Redesigning a minibinder against a Nocardia lipoprotein antigen

The target is a lipoprotein antigen from Nocardia, or possibly one domain of it: MIGTQTGKIAAAILVGTLTLLASGCSNDSDELQEIAKCGKLDFPEGAKLVDYDDRSAFNDQVLVAVVDMSAGQVEEFKGNSKLVRFEPGVPSDWKTQWGGTTGAEVLASGSDNEYLKEPYEGPLRNVAIHNSGGDARRVFINVAC

The starting minibinder is: SEAEVARLRKRVKERLAEQIEIVKDPDVKKELRYLMKEALMAGGDKEAVEEIKEALEEIIANQ

Predicted starting complex, target first:
């Protein structure tokens, strides 16, 4: 009995170490699924993950993402995720919520942006959307669960 | 400055973690965990961090 499990446990530990080293094998669908579950979001097909950061600490999960969408995909995203009452602009220093991620500089200006801060009673979701021109939209997502 | 906000945010997160461990009332503990989530989400937003700090201090004062 001892010999049967001892070898597997040792190999599992080594495989676990290699699994940690292979963290770069994560794909966009896993990261988007994690954010979707945490923030109760429903991403449209074709949404493109541009950047992702796990900022969890102290037994709280906090995830940030930058996601590129078309204008039509944004409307689908808002409807399916029940994201309502976006306001024009973006609050001062909101860009720092995505500090260290791709493209957060566009949030320093109030023009071509809209934002939503979910109320206390809802899921914890901060979303900013930058109109990059034409059909291009860059969506900045910060969620906690 | 950005460095000052970062230090304040770190201190607020540490104080929140301490209070979450100490407080027994489950409703107060839930409120503290909500503030912790906001602190983790805030980044370098000075006004958000100061509001969280003030809320935390109010909770402590009422204990």
């Amino acid at each position: 009995m001892i010999g049967t499990q001892t070898g597997k446990i040792a190999a599992a530990i080594l495989v676990g170490t290699l699994t940690l080293l292979a963290s770069g094998c994560s794909n966009d669908s896993d990261e988007l699924q994690e954010i979707a579950k945490c923030g109760k979001l429903d991403f449209p097909e074709g949404a493109k993950l541009v950047d992702y950061d796990d900022r969890s600490a102290f037994n709280d999960q906090v995830l940030v993402a930058v996601v590129d969408m078309s204008a039509g995909q944004v409307e689908e995203f808002k409807g399916n995720s029940k994201l309502v009452r976006f306001e024009p602009g973006v609050p001062s220093d909101w860009k720092t919520q995505w500090g260290g991620t791709t493209g957060a500089e566009v949030l320093a200006s109030g023009s071509d942006n809209e934002y939503l801060k979910e109320p206390y009673e809802g899921p914890l979701r901060n979303v900013a959307i930058h109109n990059s021109g034409g059909d291009a939209r860059r969506v900045f997502i910060n969620v906690a669960c | 400055s950005e460095a000052e906000v970062a230090r304040l945010r770190k201190r607020v997160k540490e104080r929140l973690a301490e209070q979450i461990e100490i407080v027994k009332d489950p409703d107060v503990k839930k409120e503290l965990r909500y503030l912790m989530k906001e602190a983790l989400m805030a980044g370098g937003d000075k006004e958000a961090v100061e509001e969280i700090k003030e809320a935390l201090e109010e909770i402590i004062a009422n204990q």

Every structure and binding outcome here is a computer prediction, and none is measured.

How does leucine 40 to valine look for binding? The binder's Leu40, in helix 2, rests against the target's Ala57 and Val62. The outlook is poor: predicted binding deteriorates, and no reliable pose emerges. The shorter valine may not reach that hydrophobic patch.

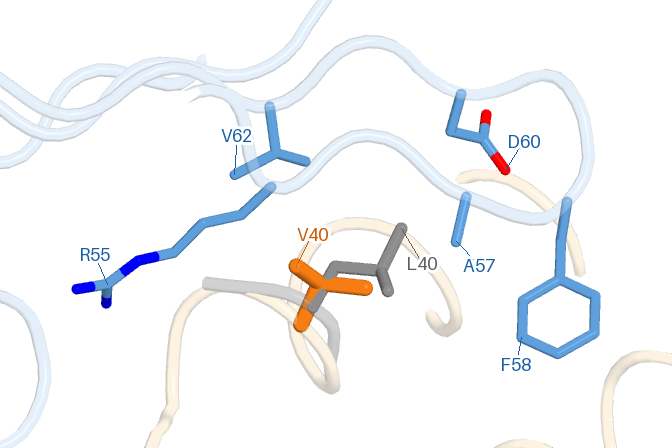
Leucine 40 to valine, overlaid on the earlier pose near target Ala57 and Val62, with the old side chain gray, the new one orange and target residues blue. These views use one predicted model apiece and draw its polar contacts as dashes; only those that persist from model to model count as bonds in the text.

Is a candidate with alanine 17 to glutamate expected to hold the target as well as before? Ala17, in helix 1, touches the target's Phe58. Yes, and even better in the prediction, so it becomes the current lead. Glu17 keeps that contact, while the binder's Asp45 gains hydrogen bonds to the backbone of target Lys95 and Thr96. The longer side chain may seat the binder better.

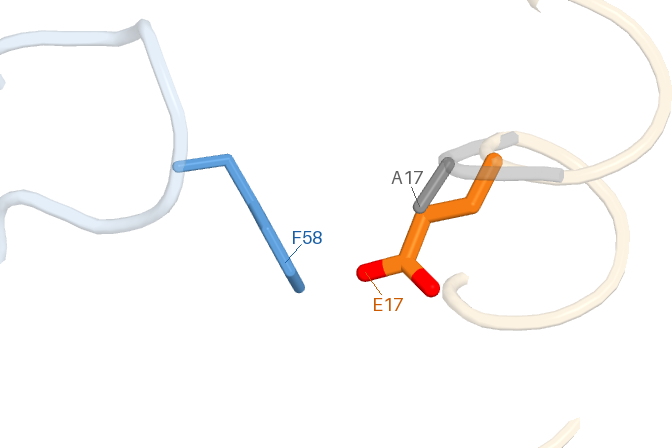
Alanine 17 to glutamate beside target Phe58.

Is combining glutamate 17 to glutamine with glutamate 47 to proline harmful or helpful? Glu17 lies against target Phe58, and Glu47, in helix 3, hydrogen-bonds to target Ser92 and touches Asp93. Very harmful, apparently, with no dependable pose predicted. Proline cannot make that side-chain hydrogen bond, though either replacement could be responsible.

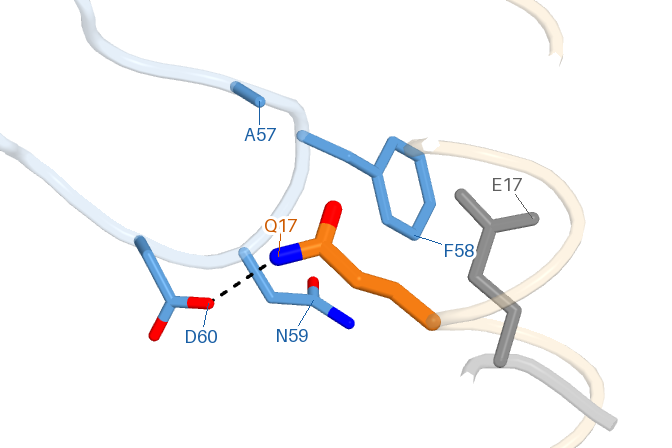
Glutamate 17 to glutamine near target Phe58 and Asp60.

Would a candidate with glutamate 31 to isoleucine, lysine 37 to arginine, methionine 41 to phenylalanine and glutamate 50 to lysine be predicted to bind less well than the current lead? Neither glutamate has a lasting contact. In helix 2, Lys37 forms a salt bridge with target Asp60, and Met41 lies along the target strand from Asn142 to Ala144. Yes, far less well by prediction, and the pose is uncertain. Bulkier groups may fit poorly at these two closely packed positions.

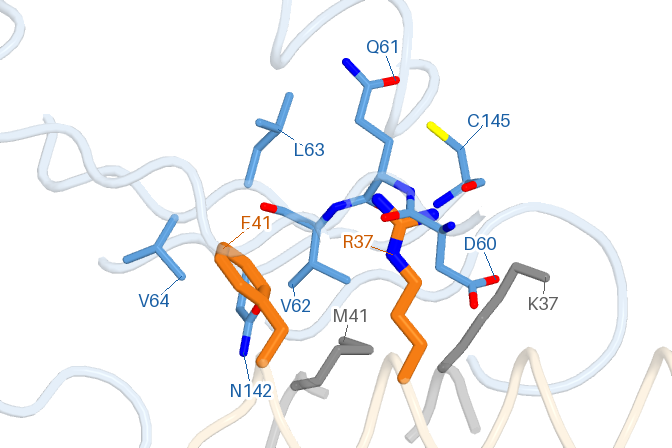
Methionine 41 to phenylalanine and lysine 37 to arginine, overlaid on the earlier pose near target Asp60 and Asn142.

Which way does computed affinity move with aspartate 45 to serine? This loop residue touches target Asp93 and hydrogen-bonds to Lys95 and Thr96. Predicted affinity moves sharply downward, leaving no convincing pose. Serine is probably too short to bridge to the target's loop.

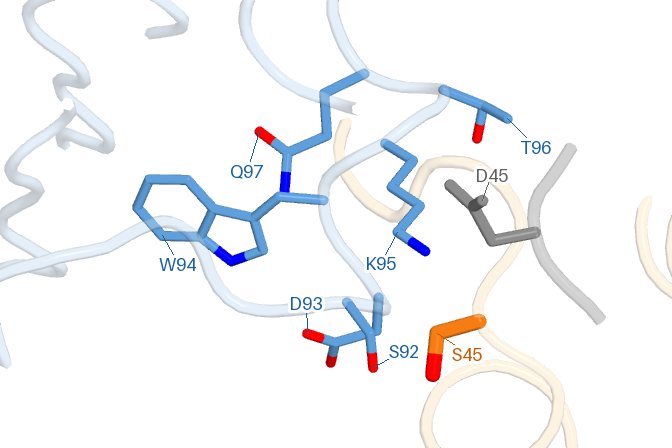
Aspartate 45 to serine near target Asp93, Lys95 and Thr96.

Does modelled binding get worse or better with glutamate 17 to lysine, aspartate 27 to glutamate, tyrosine 34 to lysine and lysine 37 to arginine? Glu17 meets target Phe58, Tyr34 in helix 2 meets Tyr120 and Leu124, and Lys37 pairs with Asp60. The binder's Asp27 has no regular partner. Much worse, the model predicts, without settling on a pose. Losing the aromatic ring at 34 is one plausible cause.

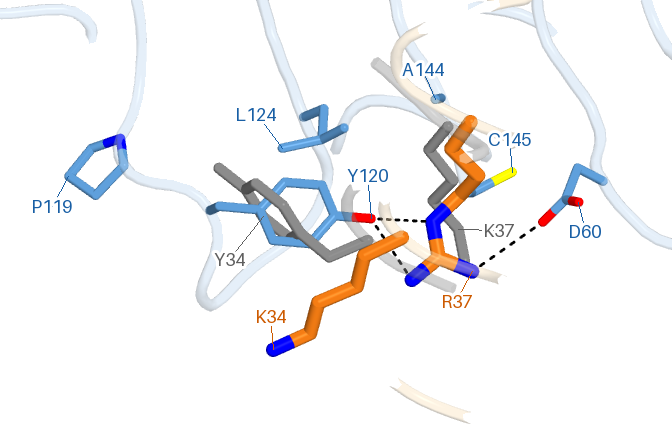
Lysine 37 to arginine and tyrosine 34 to lysine near target Asp60, Tyr120 and Leu124.

How does glutamate 38 to glutamine look? Glu38, in helix 2, forms a salt bridge with target Lys117. Very poor: predicted binding falls steeply. Neutral Gln38 finds no stable partner, and the binder's Asp45 loses its backbone hydrogen bonds to target Lys95 and Thr96. In this setting, the charge pair may help position the binder.

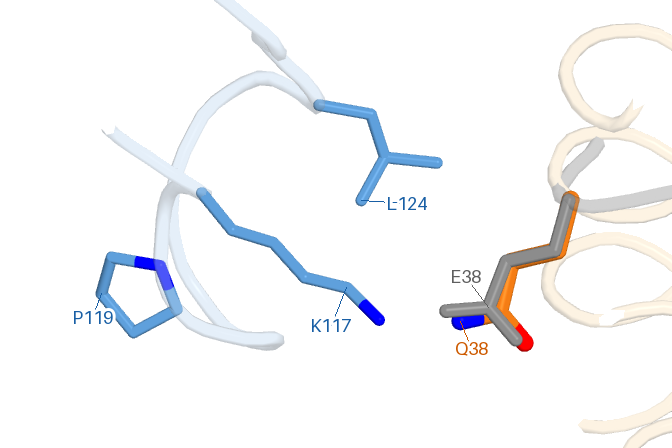
Glutamate 38 to glutamine near target Lys117.

Is the binder expected to hold on as well with lysine 13 to isoleucine? Lys13, in helix 1, makes no persistent contact. Yes, about as well in the prediction, and the current lead stays. Ile13 reaches target Phe58, a natural hydrophobic partner, but the binder's Asp45 loses backbone hydrogen bonds and sits near the like-charged target Asp93. These effects may cancel.

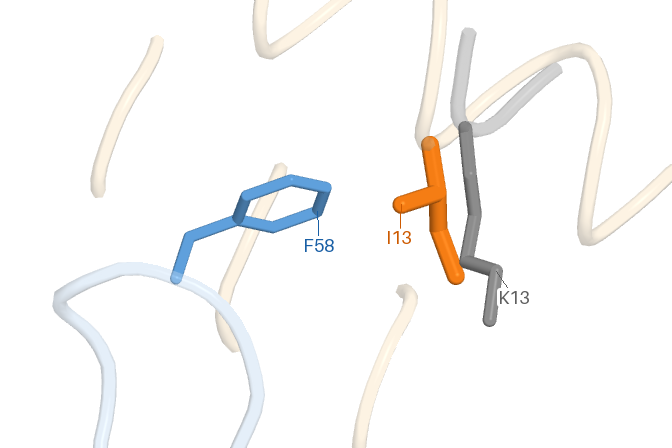
Lysine 13 to isoleucine beside target Phe58.

Are tyrosine 34 to phenylalanine, leucine 40 to alanine, glutamate 47 to histidine and alanine 48 to valine harmful or helpful together? Tyr34 contacts target Tyr120 and Leu124, Leu40 covers Ala57, Asp60 and Val62, Glu47 bonds to Ser92, and Ala48 grazes Asp93. Severely harmful, the prediction suggests, with no trustworthy pose. Shrinking position 40 is a suspect, given the valine result.

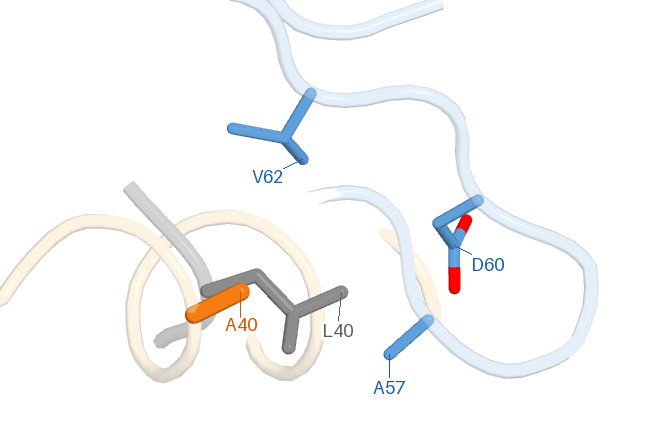
Leucine 40 to alanine, overlaid on the earlier pose near target Ala57, Asp60 and Val62.

Would a candidate with methionine 36 to tyrosine and leucine 40 to phenylalanine be expected to bind less well? In helix 2, Met36 only brushes target Asp60, while Leu40 sits on the Ala57 and Val62 patch. Yes, predicted binding is far weaker. The binder docks differently, with Phe40 against target Asp60, Leu124 and Ala144, and Tyr36 lacking a consistent contact. The rings may be too large for the original fit.

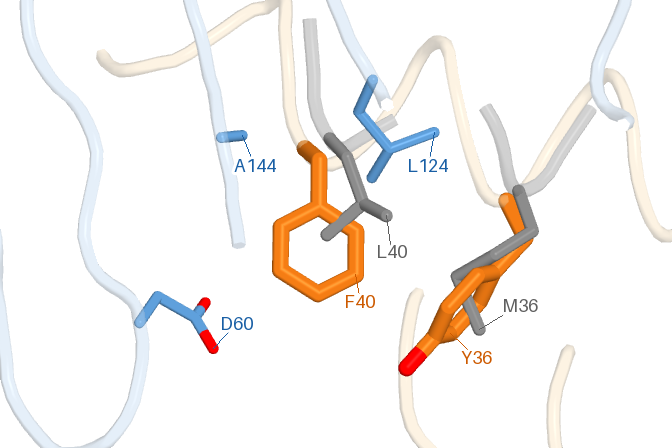
Leucine 40 to phenylalanine and methionine 36 to tyrosine, with the old binder overlaid on the new pose, near target Asp60, Leu124 and Ala144.

Where does computed affinity go with lysine 37 to arginine, glutamate 38 to lysine, methionine 41 to asparagine and glutamate 47 to aspartate? The original residues meet target Asp60, Lys117, the Asn142 strand and Ser92, respectively. Far downward in the prediction, with no clear pose. Polar asparagine would give up methionine's hydrophobic packing, and Lys38 could repel target Lys117, but neither effect is isolated.

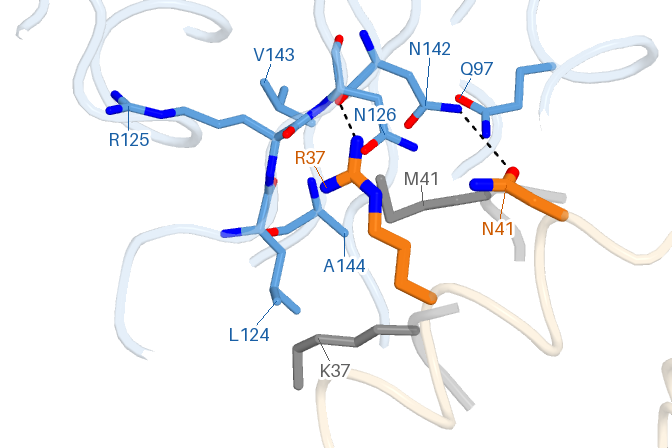
Methionine 41 to asparagine and lysine 37 to arginine near target Leu124, Asn142 and Ala144.

Is predicted binding worse or better with glutamate 38 to arginine, glutamate 47 to aspartate, alanine 48 to methionine and glutamate 51 to glutamine? Glu38 pairs with target Lys117, and the other three, in helix 3, lie near target Asp93. Most likely far worse, as the model finds no secure pose. A positive charge facing Lys117 may contribute.

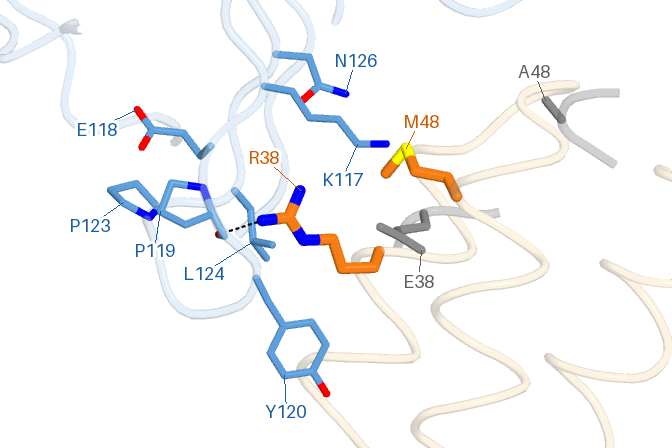
Glutamate 38 to arginine and alanine 48 to methionine, with target Lys117, Tyr120 and Leu124.

How do lysine 13 to isoleucine, glutamate 38 to glutamine, glycine 44 to proline and valine 49 to isoleucine look together? Lys13 and Val49 have no lasting contacts, Glu38 pairs with target Lys117, and the backbone of loop residue Gly44 hydrogen-bonds to target Thr96. Promising: predicted binding improves, and all four enter the current lead. Pro44 rests on target Thr96, Ile13 and Gln38 lightly touch Phe58 and Leu124, and Ile49 stays off the interface. The binder's Arg33 gains a salt bridge to target Asp60. That bridge or a stiffer loop may offset the lost Lys117 pairing, but no single replacement can take the credit.

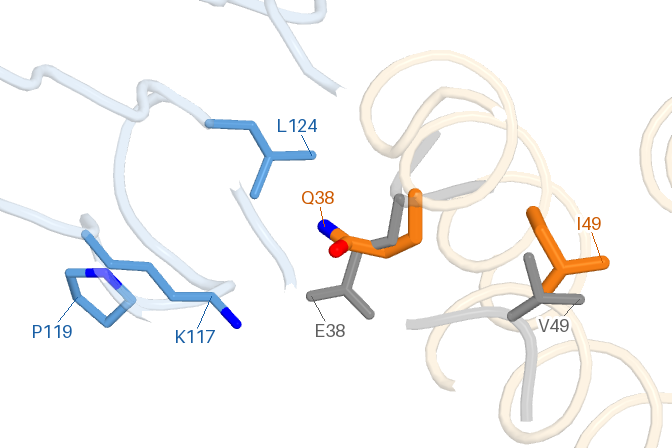
Glutamate 38 to glutamine and valine 49 to isoleucine, with target Lys117 and Leu124.

Is the binder expected to hold on as well with aspartate 45 to asparagine and glutamate 57 to aspartate? Asp45 now touches target Asp93 and Thr96, while Glu57, in helix 3, has no regular contact. Yes, even better by prediction, and this becomes the current lead. Asn45 hydrogen-bonds to both the backbone and side chain of target Asp93, and the binder's Asp57 remains unpaired. Swapping a repelling charge for a similarly sized hydrogen-bond donor is the likelier explanation, though it is not tested alone.

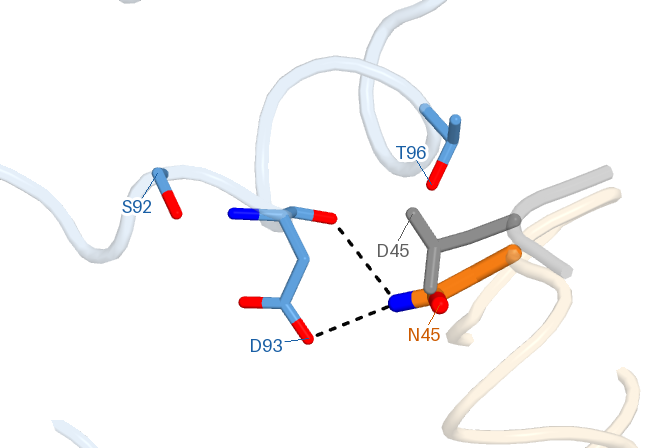
Aspartate 45 to asparagine near target Asp93 and Thr96.

Is leucine 40 to tyrosine with alanine 42 to tyrosine harmful or helpful? Leu40 contacts target Ala57 and Val62, and the backbone of Ala42, in helix 2, hydrogen-bonds to target Thr96. Very harmful, according to the prediction. Tyr40 keeps only Ala57, and Tyr42 meets target Asp93 and Gln97. The binder shifts and its Arg33 salt bridge breaks, perhaps because the rings crowd the interface.

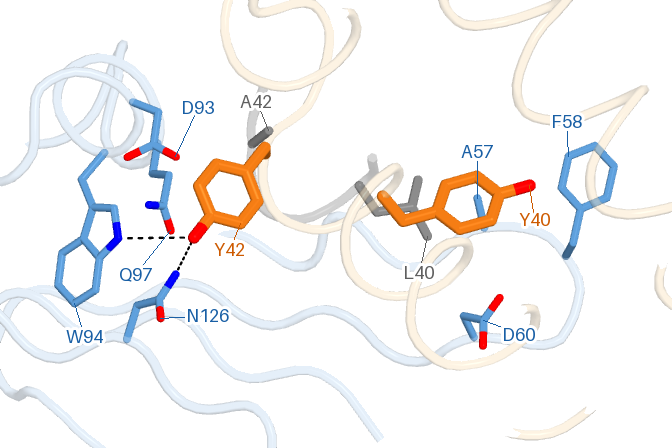
Alanine 42 to tyrosine and leucine 40 to tyrosine near target Ala57, Asp93 and Gln97.

Would a candidate with glutamate 17 to serine, arginine 33 to lysine, tyrosine 34 to glutamine and alanine 42 to proline be predicted to bind less well? These residues contact target Phe58, Asp60, Tyr120 and Thr96, respectively. Yes, far less well in the model, with the pose unresolved. Proline may distort helix 2 and glutamine lacks tyrosine's ring, but the causes cannot be separated.

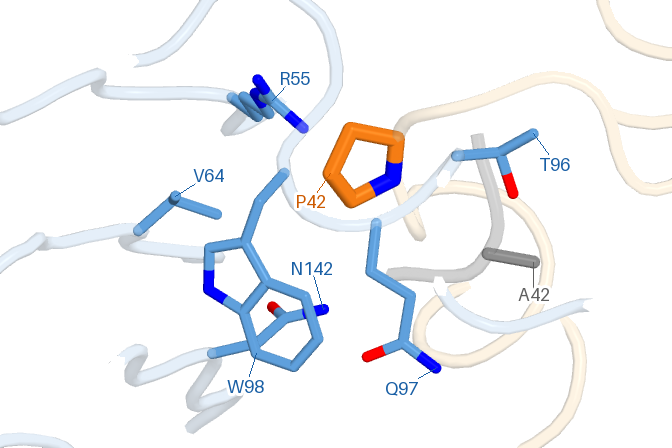
Alanine 42 to proline, overlaid on the earlier pose near target Thr96 and Gln97.

The best design is the candidate that adds Asn45 and Asp57, keeping Ile13, Glu17, Gln38, Pro44 and Ile49. It is predicted to bind far better than the start, with a confidently modelled interface: SEAEVARLRKRVIERLEEQIEIVKDPDVKKELRYLMKQALMAGPNKEAIEEIKEALDEIIANQ

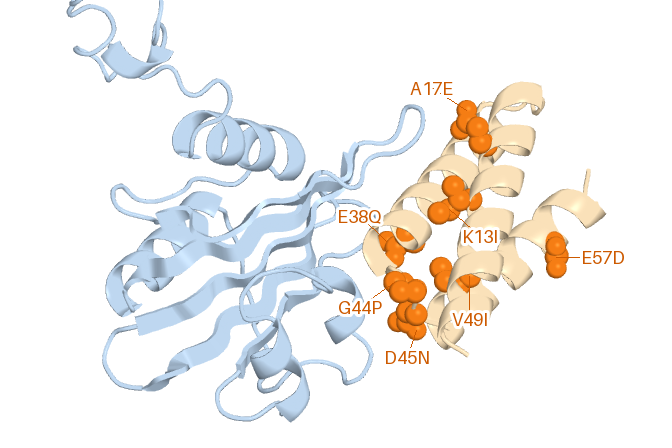
The whole final complex, with the target pale blue, the binder pale orange and side chains that differ from the start as orange spheres.

The predictions favor an interface carried by the binder's helix 2: medium-sized, hydrophobic Leu40 on target Ala57 and Val62, flexible Met41 along the Asn142 strand, aromatic Tyr34 against Tyr120 and Leu124, and positive Arg33 and Lys37 at Asp60. Binder residues Ile13, Glu17 and Met36 cover target Phe58. A small Ala42 sits by target Thr96, and Asn45 offers a neutral hydrogen-bond donor to target Asp93.

The predictions argue against shrinking binder positions 40 or 45, or removing the charge at 38 on its own. Aromatic rings at 40, arginine at 37, a positive charge at 38 and replacements at 34, 41, 42 or 47 also fare badly, though only in combinations, so those warnings are less certain.